The binder covered a compact patch near the C-terminus of its target, a GntR family transcriptional regulator from Proteinivoraceae. On that patch, a short helix displayed a phenylalanine beside charged side chains, and a nearby loop led through two serines into a strand bearing an arginine. The binder, a 94-residue minibinder, met this surface with its helices and a long loop.

Target sequence: MNNVKRDPRPLYLIVKDRLLELIKKGYYTNGSKLPSEFELAKDFGVSRPTLREALRVLEEENILVKKHGVGTFVNSTPTKIKSGIENLLSVTESIEQLNLKAGTKILSVQIVTSDDKDGQKLNLSSPAPLIKLERVRTADGEPVVFCIDKIPQSNLDKNLFENIEGSIFELLESHYNKKITYAVSEIVPVLANFKLADALGISSRTPLLLLEQVHFTNDDQPILYSKNYFRADKFAFHVVRKRV

Starting binder sequence: GDGDDEQEAAIDAIAQERLRLFAMEQVRALLRQNDSPDLLALLREYLANLEAGGEQARRVPRSAGLSPADRQIVQDLYAKLEEFDERTRAELRQ

Modelled complex:
């Protein structure tokens, strides 16, 4: 029986995120040399293998670069937002963890009738009204994600969504008085159609990464069906895969 | 490379050129049919992109600053272009 809430992430990812935070705050400046693995492991209170894995992930994300016989350095020019896909973060949280200013442009808030796919995703027995929210999410003013969110209307007021600026998770959790605990994601490469190109300010047929997700409460109730179209030139996702 | 990969690249090149020419025709028709200054400015920008060709031709001007009526005209144009492109690619693969 597990009644205690804990950070479910592997320790090396917690260390990675913390080290990234220190770099972004300037504790380790761009182009500077990091302390040794031994010194960093000691400072973070973790084993050397755990620290080494965290550093390896930051190297893969181009945050760090190893120079032969000299050491490990903070990369001077990071090029993409990099995120671990195994952690369920809102789009707001993903942008903000990199010290970028998250913004929102609301394109529409509508009541629509669920189609068969919506019914399968949201476990609806018959066509039902959904709130459909379309937004462009920005990082320091630049469009980076196009979001389509569908929520069973139940007794929700559409007006709650017309001025949403932050995480839709917080709004829904408050309304249902339940936490969103997990999501099931399908990850699909797509080419921007004209609507997405217009919304994101990119060329048509630019590559995007679609995360098509259903979000569940701790009692396995689906409460949010999302399509999030990420610019592939702005985001790279990774996952630790364990051999079993 | 693979013959299928080379065929798909050729289809893509042909489809993009056909779409460019169709889009220019549609934009020119809209320029003749409308007199809203903001809409005309967007359409002229798009036509210039299309006339430049290559990667520039794929740049789609943003409609977010237009009035709702003008934005709808642009969205209807973009939907028509998308339908044309899908049909063209399906035909080329036959």
């Amino acid at each position: 029986m597990n009644n205690v809430k804990r950070d479910p992430r592997p320790l090396y990812l917690i260390v990675k995120d913390r080290l990234l935070e220190l770099i972004k705050k300037g504790y380790y400046t761009n182009g500077s040399k990091l302390p040794s693995e031994f010194e960093l492991a000691k400072d973070f209170g973790v084993s050397r293998p755990t620290l080494r894995e965290a550093l390896r992930v930051l190297e893969e994300e181009n945050i760090l670069v190893k120079k032969h016989g000299v050491g490990t350095f903070v990369n001077s020019t990071p090029t993409k937002i990099k995120s671990g896909i195994e952690n369920l973060l809102s789009v707001t949280e993903s942008i903000e963890q990199l010290n970028l200013k998250a913004g929102t442009k609301i394109l529409s808030v509508q009541i629509v009738t669920s189609d068969d796919k919506d019914g399968q995703k949201l476990n609806l027995s018959s066509p039902a009204p959904l709130i459909k929210l379309e937004r462009v999410r920005t990082a320091d003013g630049e469009p980076v994600v196009f979001c389509i969110d569908k929520i069973p209307q139940s007794n929700l007021d559409k007006n709650l969504f017309e001025n949403i600026e932050g995480s839709i998770f917080e709004l829904l959790e408050s309304h249902y008085n339940k936490k969103i605990t997990y999501a099931v994601s399908e990850i699909v490469p797509v080419l921007a159609n004209f609507k997405l190109a217009d919304a994101l300010g990119i060329s048509s047929r630019t590559p995007l990464l679609l995360l098509e997700q259903v979000h569940f409460t701790n009692d396995d109730q689906p409460i949010l069906y999302s399509k999030n179209y990420f610019r592939a030139d702005k985001f790279a996702f990774h996952v630790v895969r364990k051999r079993v | 490379g693979d013959g299928d990969d080379e065929q798909e690249a050729a289809i893509d090149a042909i489809a993009q050129e056909r779409l460019r020419l169709f889009a220019m025709e549609q934009v020119r028709a809209l320029l003749r049919q409308n007199d809203s200054p903001d809409l005309l400015a967007l359409l002229r920008e798009y036509l210039a992109n299309l006339e430049a060709g290559g990667e520039q031709a794929r740049r789609v001007p943003r409609s977010a600053g237009l009035s709702p009526a003008d934005r709808q005209i642009v969205q209807d144009l973009y939907a028509k272009l998308e339908e044309f492109d899908e049909r063209t690619r399906a035909e080329l693969r036959q």

All structures and changes in binding described here were predicted, not measured.

At the start, binder residues Leu19, Val60, Tyr78, Leu81 and Glu82 surrounded the target's Phe194. The binder's Ser63 and Gln75 hydrogen-bonded to target Asp198, its Arg58 paired backbones with target Ser204, and its Asp12 formed a salt bridge with target Arg205. Each design was made from, and compared with, the current lead, meaning the best sequence up to that point.

## Design 1: Glu82Tyr

Glu82Tyr, in binder helix 3, gave a large predicted loss of binding relative to the starting sequence. The glutamate had rested against target Asn193 and Phe194 and hydrogen-bonded to the Phe194 backbone. Carboxylates suit the exposed backbone amides at the start of a helix, and a bulky phenol may have been a poor substitute. The variant could not be placed reliably on the target, so its contacts were unknown. It was dropped.

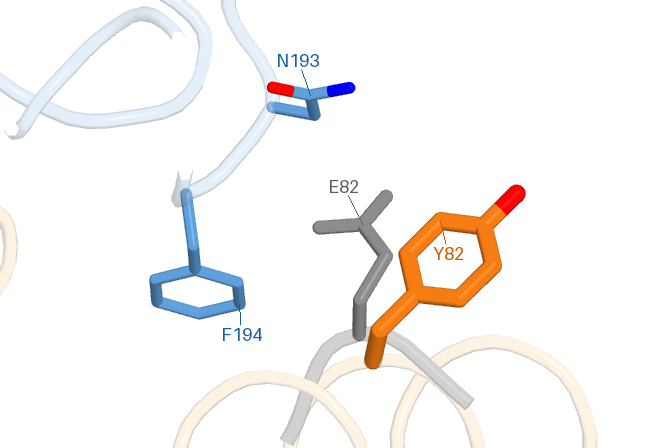
Glu82Tyr beside target Asn193 and Phe194, with the old side chain in gray, the new one in orange and target residues in blue. In every panel, a dashed line is a polar contact in that particular model; the discussion ignores those that don't recur across predictions.

## Design 2: Ser63Asn and Glu82Tyr

Pairing Ser63Asn in the binder loop with Glu82Tyr seemed to hurt predicted binding severely. Ser63 had hydrogen-bonded to target Asp198 through both backbone and side chain, but no dependable arrangement emerged to show what asparagine did. Since Glu82Tyr was already very damaging alone, the result showed only that Ser63Asn did not rescue it.

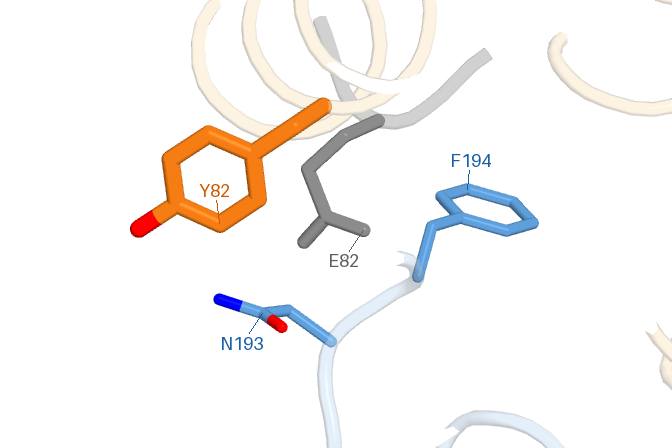
Glu82Tyr in this design, with target Asn193 and Phe194.

## Design 3: Arg59Ala and Glu82Lys

With Arg59Ala and Glu82Lys, computed affinity was far lower than for the starting sequence, which remained the current lead. Binder loop residue Arg59 had only grazed target Ser203, whereas Glu82Lys reversed a charge next to the backbone of target Phe194. That made the lysine the likelier culprit, although neither replacement was tested alone and the modelled complex was too uncertain to interpret.

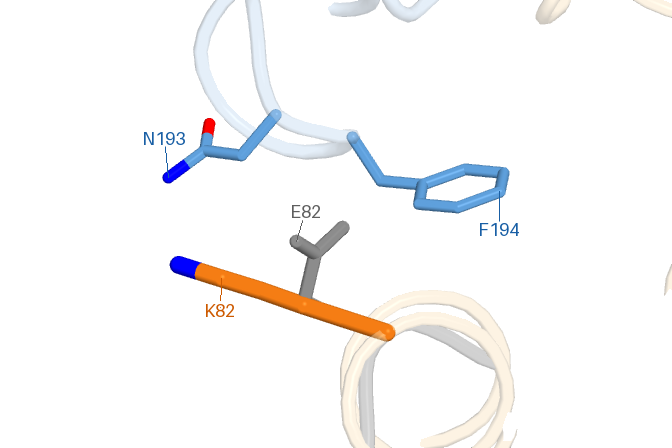
Glu82Lys near target Asn193 and Phe194, with the variant superimposed on the earlier design's pose.

## Design 4: Asp12Glu and Leu42Phe

The predicted affinity conferred by Asp12Glu and Leu42Phe exceeded that of the current lead. In binder helix 1, Glu12 kept the salt bridge to target Arg205 with a side chain one methylene longer. In helix 2, Phe42 just reached target Asp198, where leucine had made no lasting contact.

Binder Tyr78 also gained contact with target Lys195 and a hydrogen bond to target Asp198. The longer acid or the larger ring may have helped the helices settle, but their contributions could not be separated. Both replacements were carried forward.

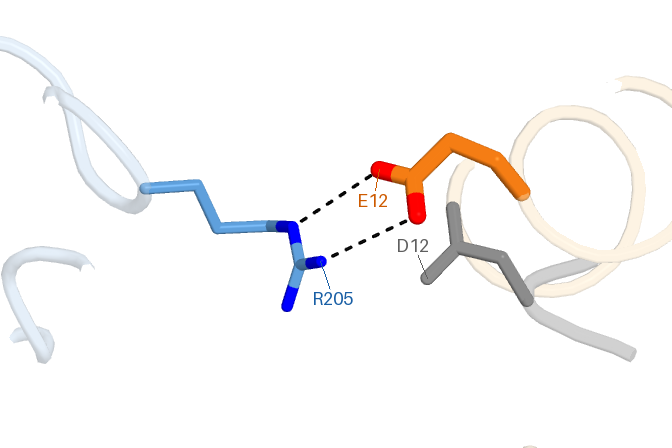
Asp12Glu beside target Arg205.

## Design 5: Arg58Phe and Arg62Asn

According to the structural model, the loop replacements Arg58Phe and Arg62Asn decreased binding. Phe58 lay against target Ser203 and Arg205 and kept its main-chain hydrogen bonds to Ser204, but a phenyl ring could not supply the arginine side chain's bond to that serine's backbone. Asn62 still bonded to the backbone of target Asp198 but lost contact with Ala199 and Gly201. These losses may together have outweighed any relief from removing a positive charge near target Lys105. Neither replacement was kept.

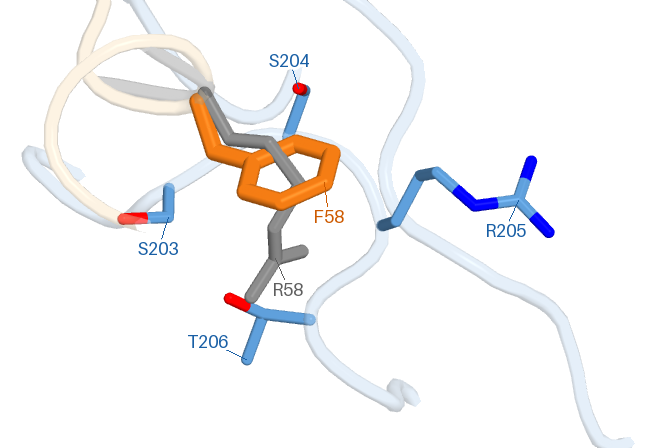
Arg58Phe alongside target Ser203, Ser204, Arg205 and Thr206.

## Design 6: Glu55Tyr

Under Glu55Tyr, interaction with the target was expected to be disfavoured, and the current lead stood. Both residues at this loop position merely brushed target Ser203, so direct contacts explained little. Nearby, binder Arg58 shifted from target Ser203 to Arg205, and binder Arg62 lost its hydrogen bond to the backbone of target Ala199, suggesting an indirect effect on the loop.

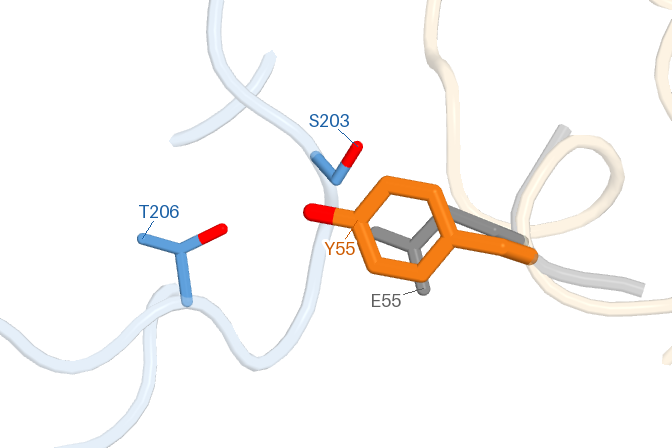
Glu55Tyr with target Ser203 and Thr206.

## Design 7: Glu12Lys

For Glu12Lys, the computed result was a loss of binding relative to the current lead. The salt bridge to target Arg205 disappeared, and lysine found no stable partner. Aspartate and glutamate had both paired with that arginine, whereas lysine would tend to be repelled, so the position appeared to prefer an acid. Glu12 stayed.

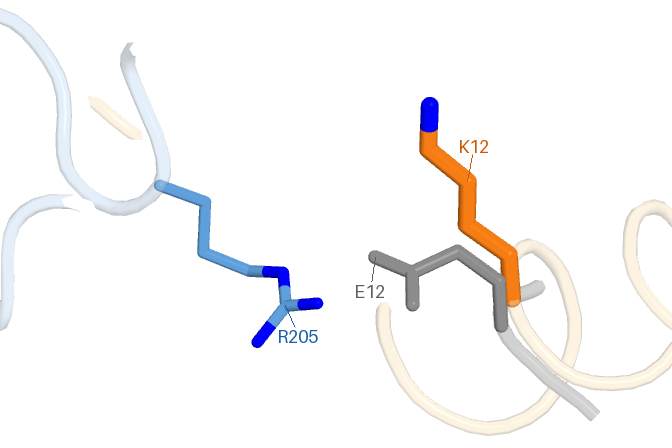
Glu12Lys and target Arg205.

## Design 8: Pro61Lys

Pro61Lys appeared to do heavy damage to modelled binding and was discarded. Neither side chain made more than glancing contact with target Asp198. However, binder Tyr78 lost its contact with target Lys195 and its hydrogen bond to Asp198, while binder Arg58 left target Ser203 and binder Val60 reached target Ser204. Proline restricts backbone motion, so it had probably held the loop in a shape that served the wider interface.

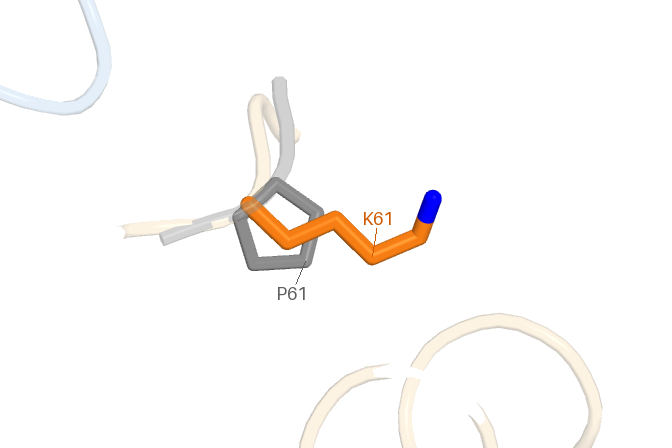
Pro61Lys, with no target residue near enough to be drawn.

## Design 9: Tyr46Phe

The Tyr46Phe variant had higher predicted affinity than the current lead. In binder helix 2, tyrosine had scarcely reached target Phe194, whereas phenylalanine sat against it. Removing the hydroxyl, which is costly to bury without a partner, plausibly let the ring join the nonpolar cluster.

Elsewhere, binder Gln16 gained contact with target Arg205, binder Arg62 lost its bond to target Ala199, and binder Glu82 stopped packing against target Asn193. This design became the current lead, carrying Asp12Glu, Leu42Phe and Tyr46Phe.

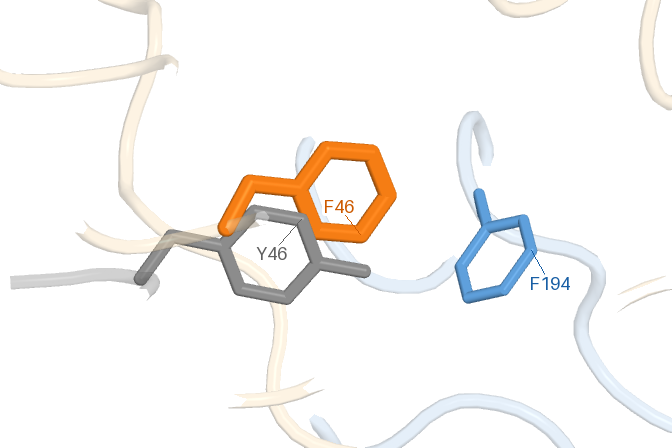
Tyr46Phe beside target Phe194.

## Design 10: Gln16Glu

The computed affinity with Gln16Glu roughly equalled that of the current lead. This helix 1 residue stayed against target Arg205 and added a salt bridge to it. Meanwhile, binder Arg58 shifted its packing from target Ser203 to Ser204 and lost its side-chain hydrogen bond to the Ser204 backbone. The new ion pair brought no evident net benefit, and the replacement was not adopted.

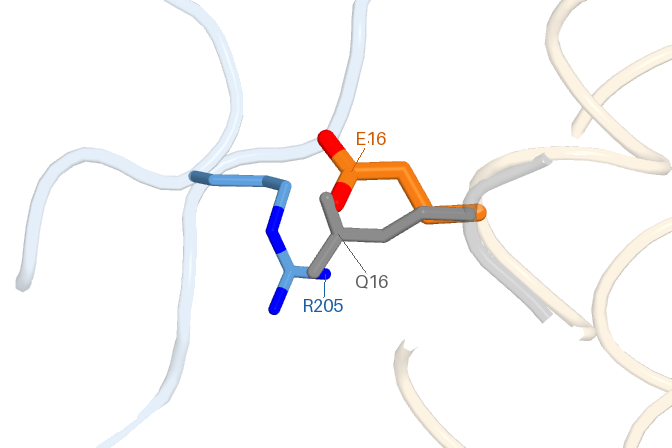
Gln16Glu beside target Arg205.

## Design 11: Gln16Asp

In the model, Gln16Asp left binding essentially unaffected. The shorter acid also kept contact with target Arg205 and formed a salt bridge, this time without changes elsewhere. The movement of binder Arg58 therefore could not explain both neutral results. More plausibly, pairing either acid with the arginine only repaid the cost of stripping water from the charges. Gln16 was retained.

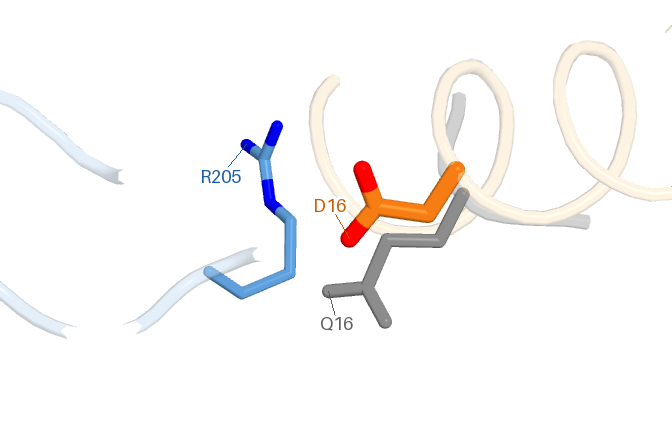
Gln16Asp beside target Arg205.

## Design 12: Gln16Asp and Val60Lys

With Gln16Asp and Val60Lys together, interaction was predicted to be strongly disfavoured, and neither was kept. Binder loop residue Val60 had nestled against target Phe194, Ala197 and Asp198; the variant had no trustworthy placement. Because Gln16Asp alone was neutral, the evidence pointed to Val60Lys, which presumably forced a long, charged side chain into a snug, largely nonpolar site.

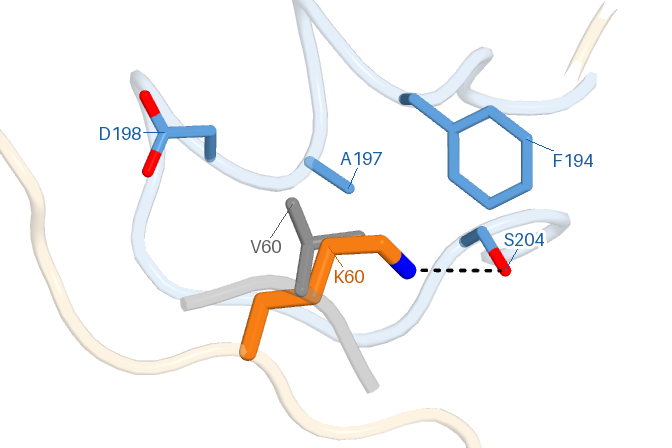
Val60Lys among target Phe194, Ala197, Asp198 and Ser204.

## Design 13: Ser63His and Tyr78Lys

Combining Ser63His with Tyr78Lys produced a large computed loss against the current lead. Both original residues had hydrogen-bonded to target Asp198, and the tyrosine, in helix 3, had also lain across target Phe194 and Lys195. Histidine may have been too large for the serine's place, and lysine lacked the broad aromatic face. Without a reliable complex or separate tests, the loss could not be apportioned, and both were set aside.

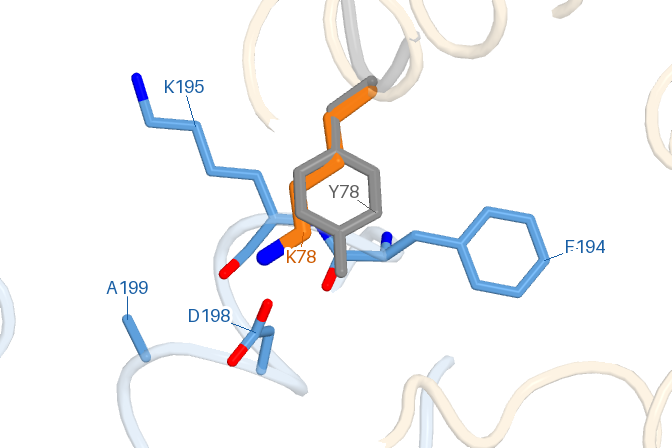
Tyr78Lys near target Phe194, Lys195, Asp198 and Ala199, with the variant superimposed on the earlier design's pose.

## Design 14: Val60Trp

Val60Trp seemed to weaken predicted binding greatly. Tryptophan kept the valine's contacts with target Phe194, Ala197 and Asp198 and even added Ser204. Yet binder Phe46 came away from target Phe194, and binder Arg58 from target Ser203. The large indole probably crowded its neighbours out of position. Together with the lysine result, this suggested a site sized for a small hydrophobic residue, and Val60 stayed.

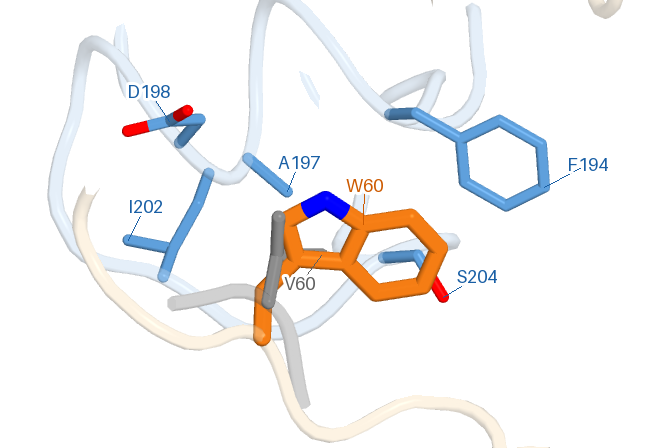
Val60Trp among target Phe194, Ala197, Asp198, Ile202 and Ser204.

## Design 15: Arg89Lys

For Arg89Lys, in binder helix 3, expected affinity was similar to that of the current lead. Arg89 had lain against the like-charged target Arg205 in the starting complex, but had no persistent target contact in the current lead. Lysine preserved the charge and made no such contact either. It was not carried forward.

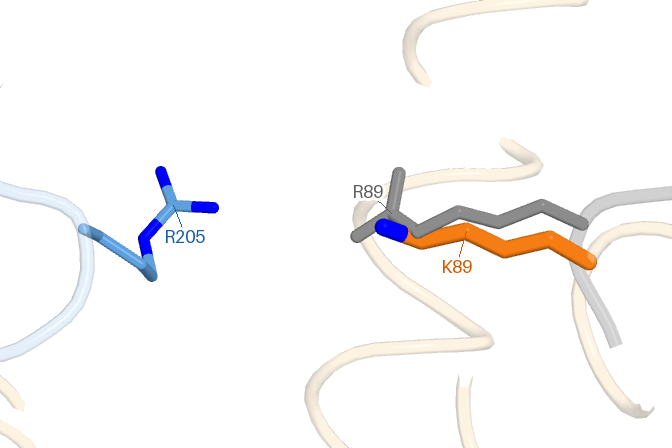
Arg89Lys and target Arg205.

## Design 16: Gln16Glu and Arg58Phe

The modelled affinity conferred by Gln16Glu and Arg58Phe trailed far behind that of the current lead, which was unchanged. Phe58 kept its main-chain bonds to target Ser204 and leaned on Ser204 and Arg205, but lacked the arginine's side-chain hydrogen bond and its contact with target Ser203. Glu16 now only skimmed target Arg205, without a salt bridge. Since Gln16Glu alone was neutral, Arg58Phe was implicated, either in itself or through competition with Glu16 for space around that arginine.

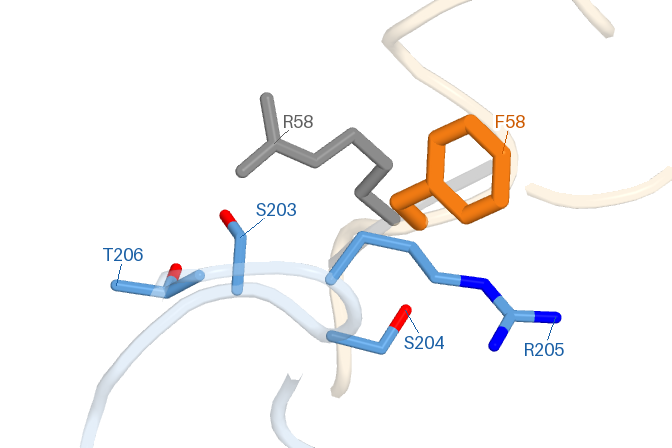
Arg58Phe in this design, with target Ser203, Ser204, Arg205 and Thr206.

## Design 17: Arg89Phe

According to the structural model, Arg89Phe left binding about the same, and it was not adopted. Like arginine and lysine, phenylalanine made no sustained contact with the target. Tolerance of such different side chains suggested that this position lay outside the current lead's working interface.

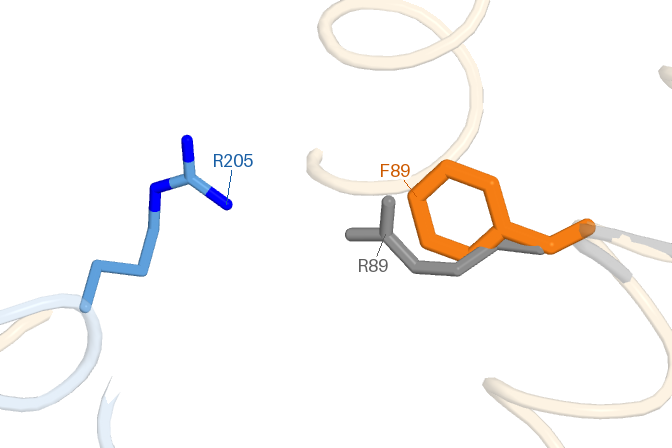
Arg89Phe and target Arg205.

## The resulting binder

Design 9, carrying Asp12Glu, Leu42Phe and Tyr46Phe, was the best overall. Its predicted binding was far better than that of the starting sequence, and its interface was modelled with confidence.

Final binder sequence: GDGDDEQEAAIEAIAQERLRLFAMEQVRALLRQNDSPDLLAFLREFLANLEAGGEQARRVPRSAGLSPADRQIVQDLYAKLEEFDERTRAELRQ

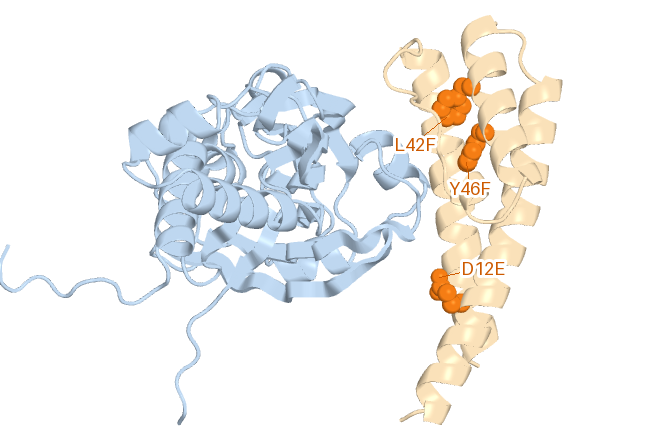
The whole final complex, with the target in pale blue, the binder in pale orange and side chains that differ from the start as orange spheres.

## What this target wanted from a binder

The predictions favoured a close-fitting nonpolar surround for target Phe194, built from binder Leu19, Phe46, Val60, Tyr78 and Leu81. Position 46 did better with phenylalanine than tyrosine, and position 60 much better with compact valine than lysine or tryptophan.

Around that core, the favoured designs offered hydroxyls from binder Ser63 and Tyr78 to target Asp198, kept binder Arg58 bonded to target Ser204, and retained Pro61, probably for loop shape. They also kept binder Glu82, which hydrogen-bonded to target Asn193 in the final model. Glutamate at binder position 12, introduced together with Phe42, was preferred to lysine, although its salt bridge was not among the final model's steady contacts.

An extra acid at binder position 16 and replacements at 89 brought no predicted benefit. The predictions argued against tyrosine at binder positions 55 and 82, lysine at 12 and 61, bulk or positive charge at 60 and, from combined replacements only, phenylalanine at 58 or the loss of both hydroxyls facing target Asp198.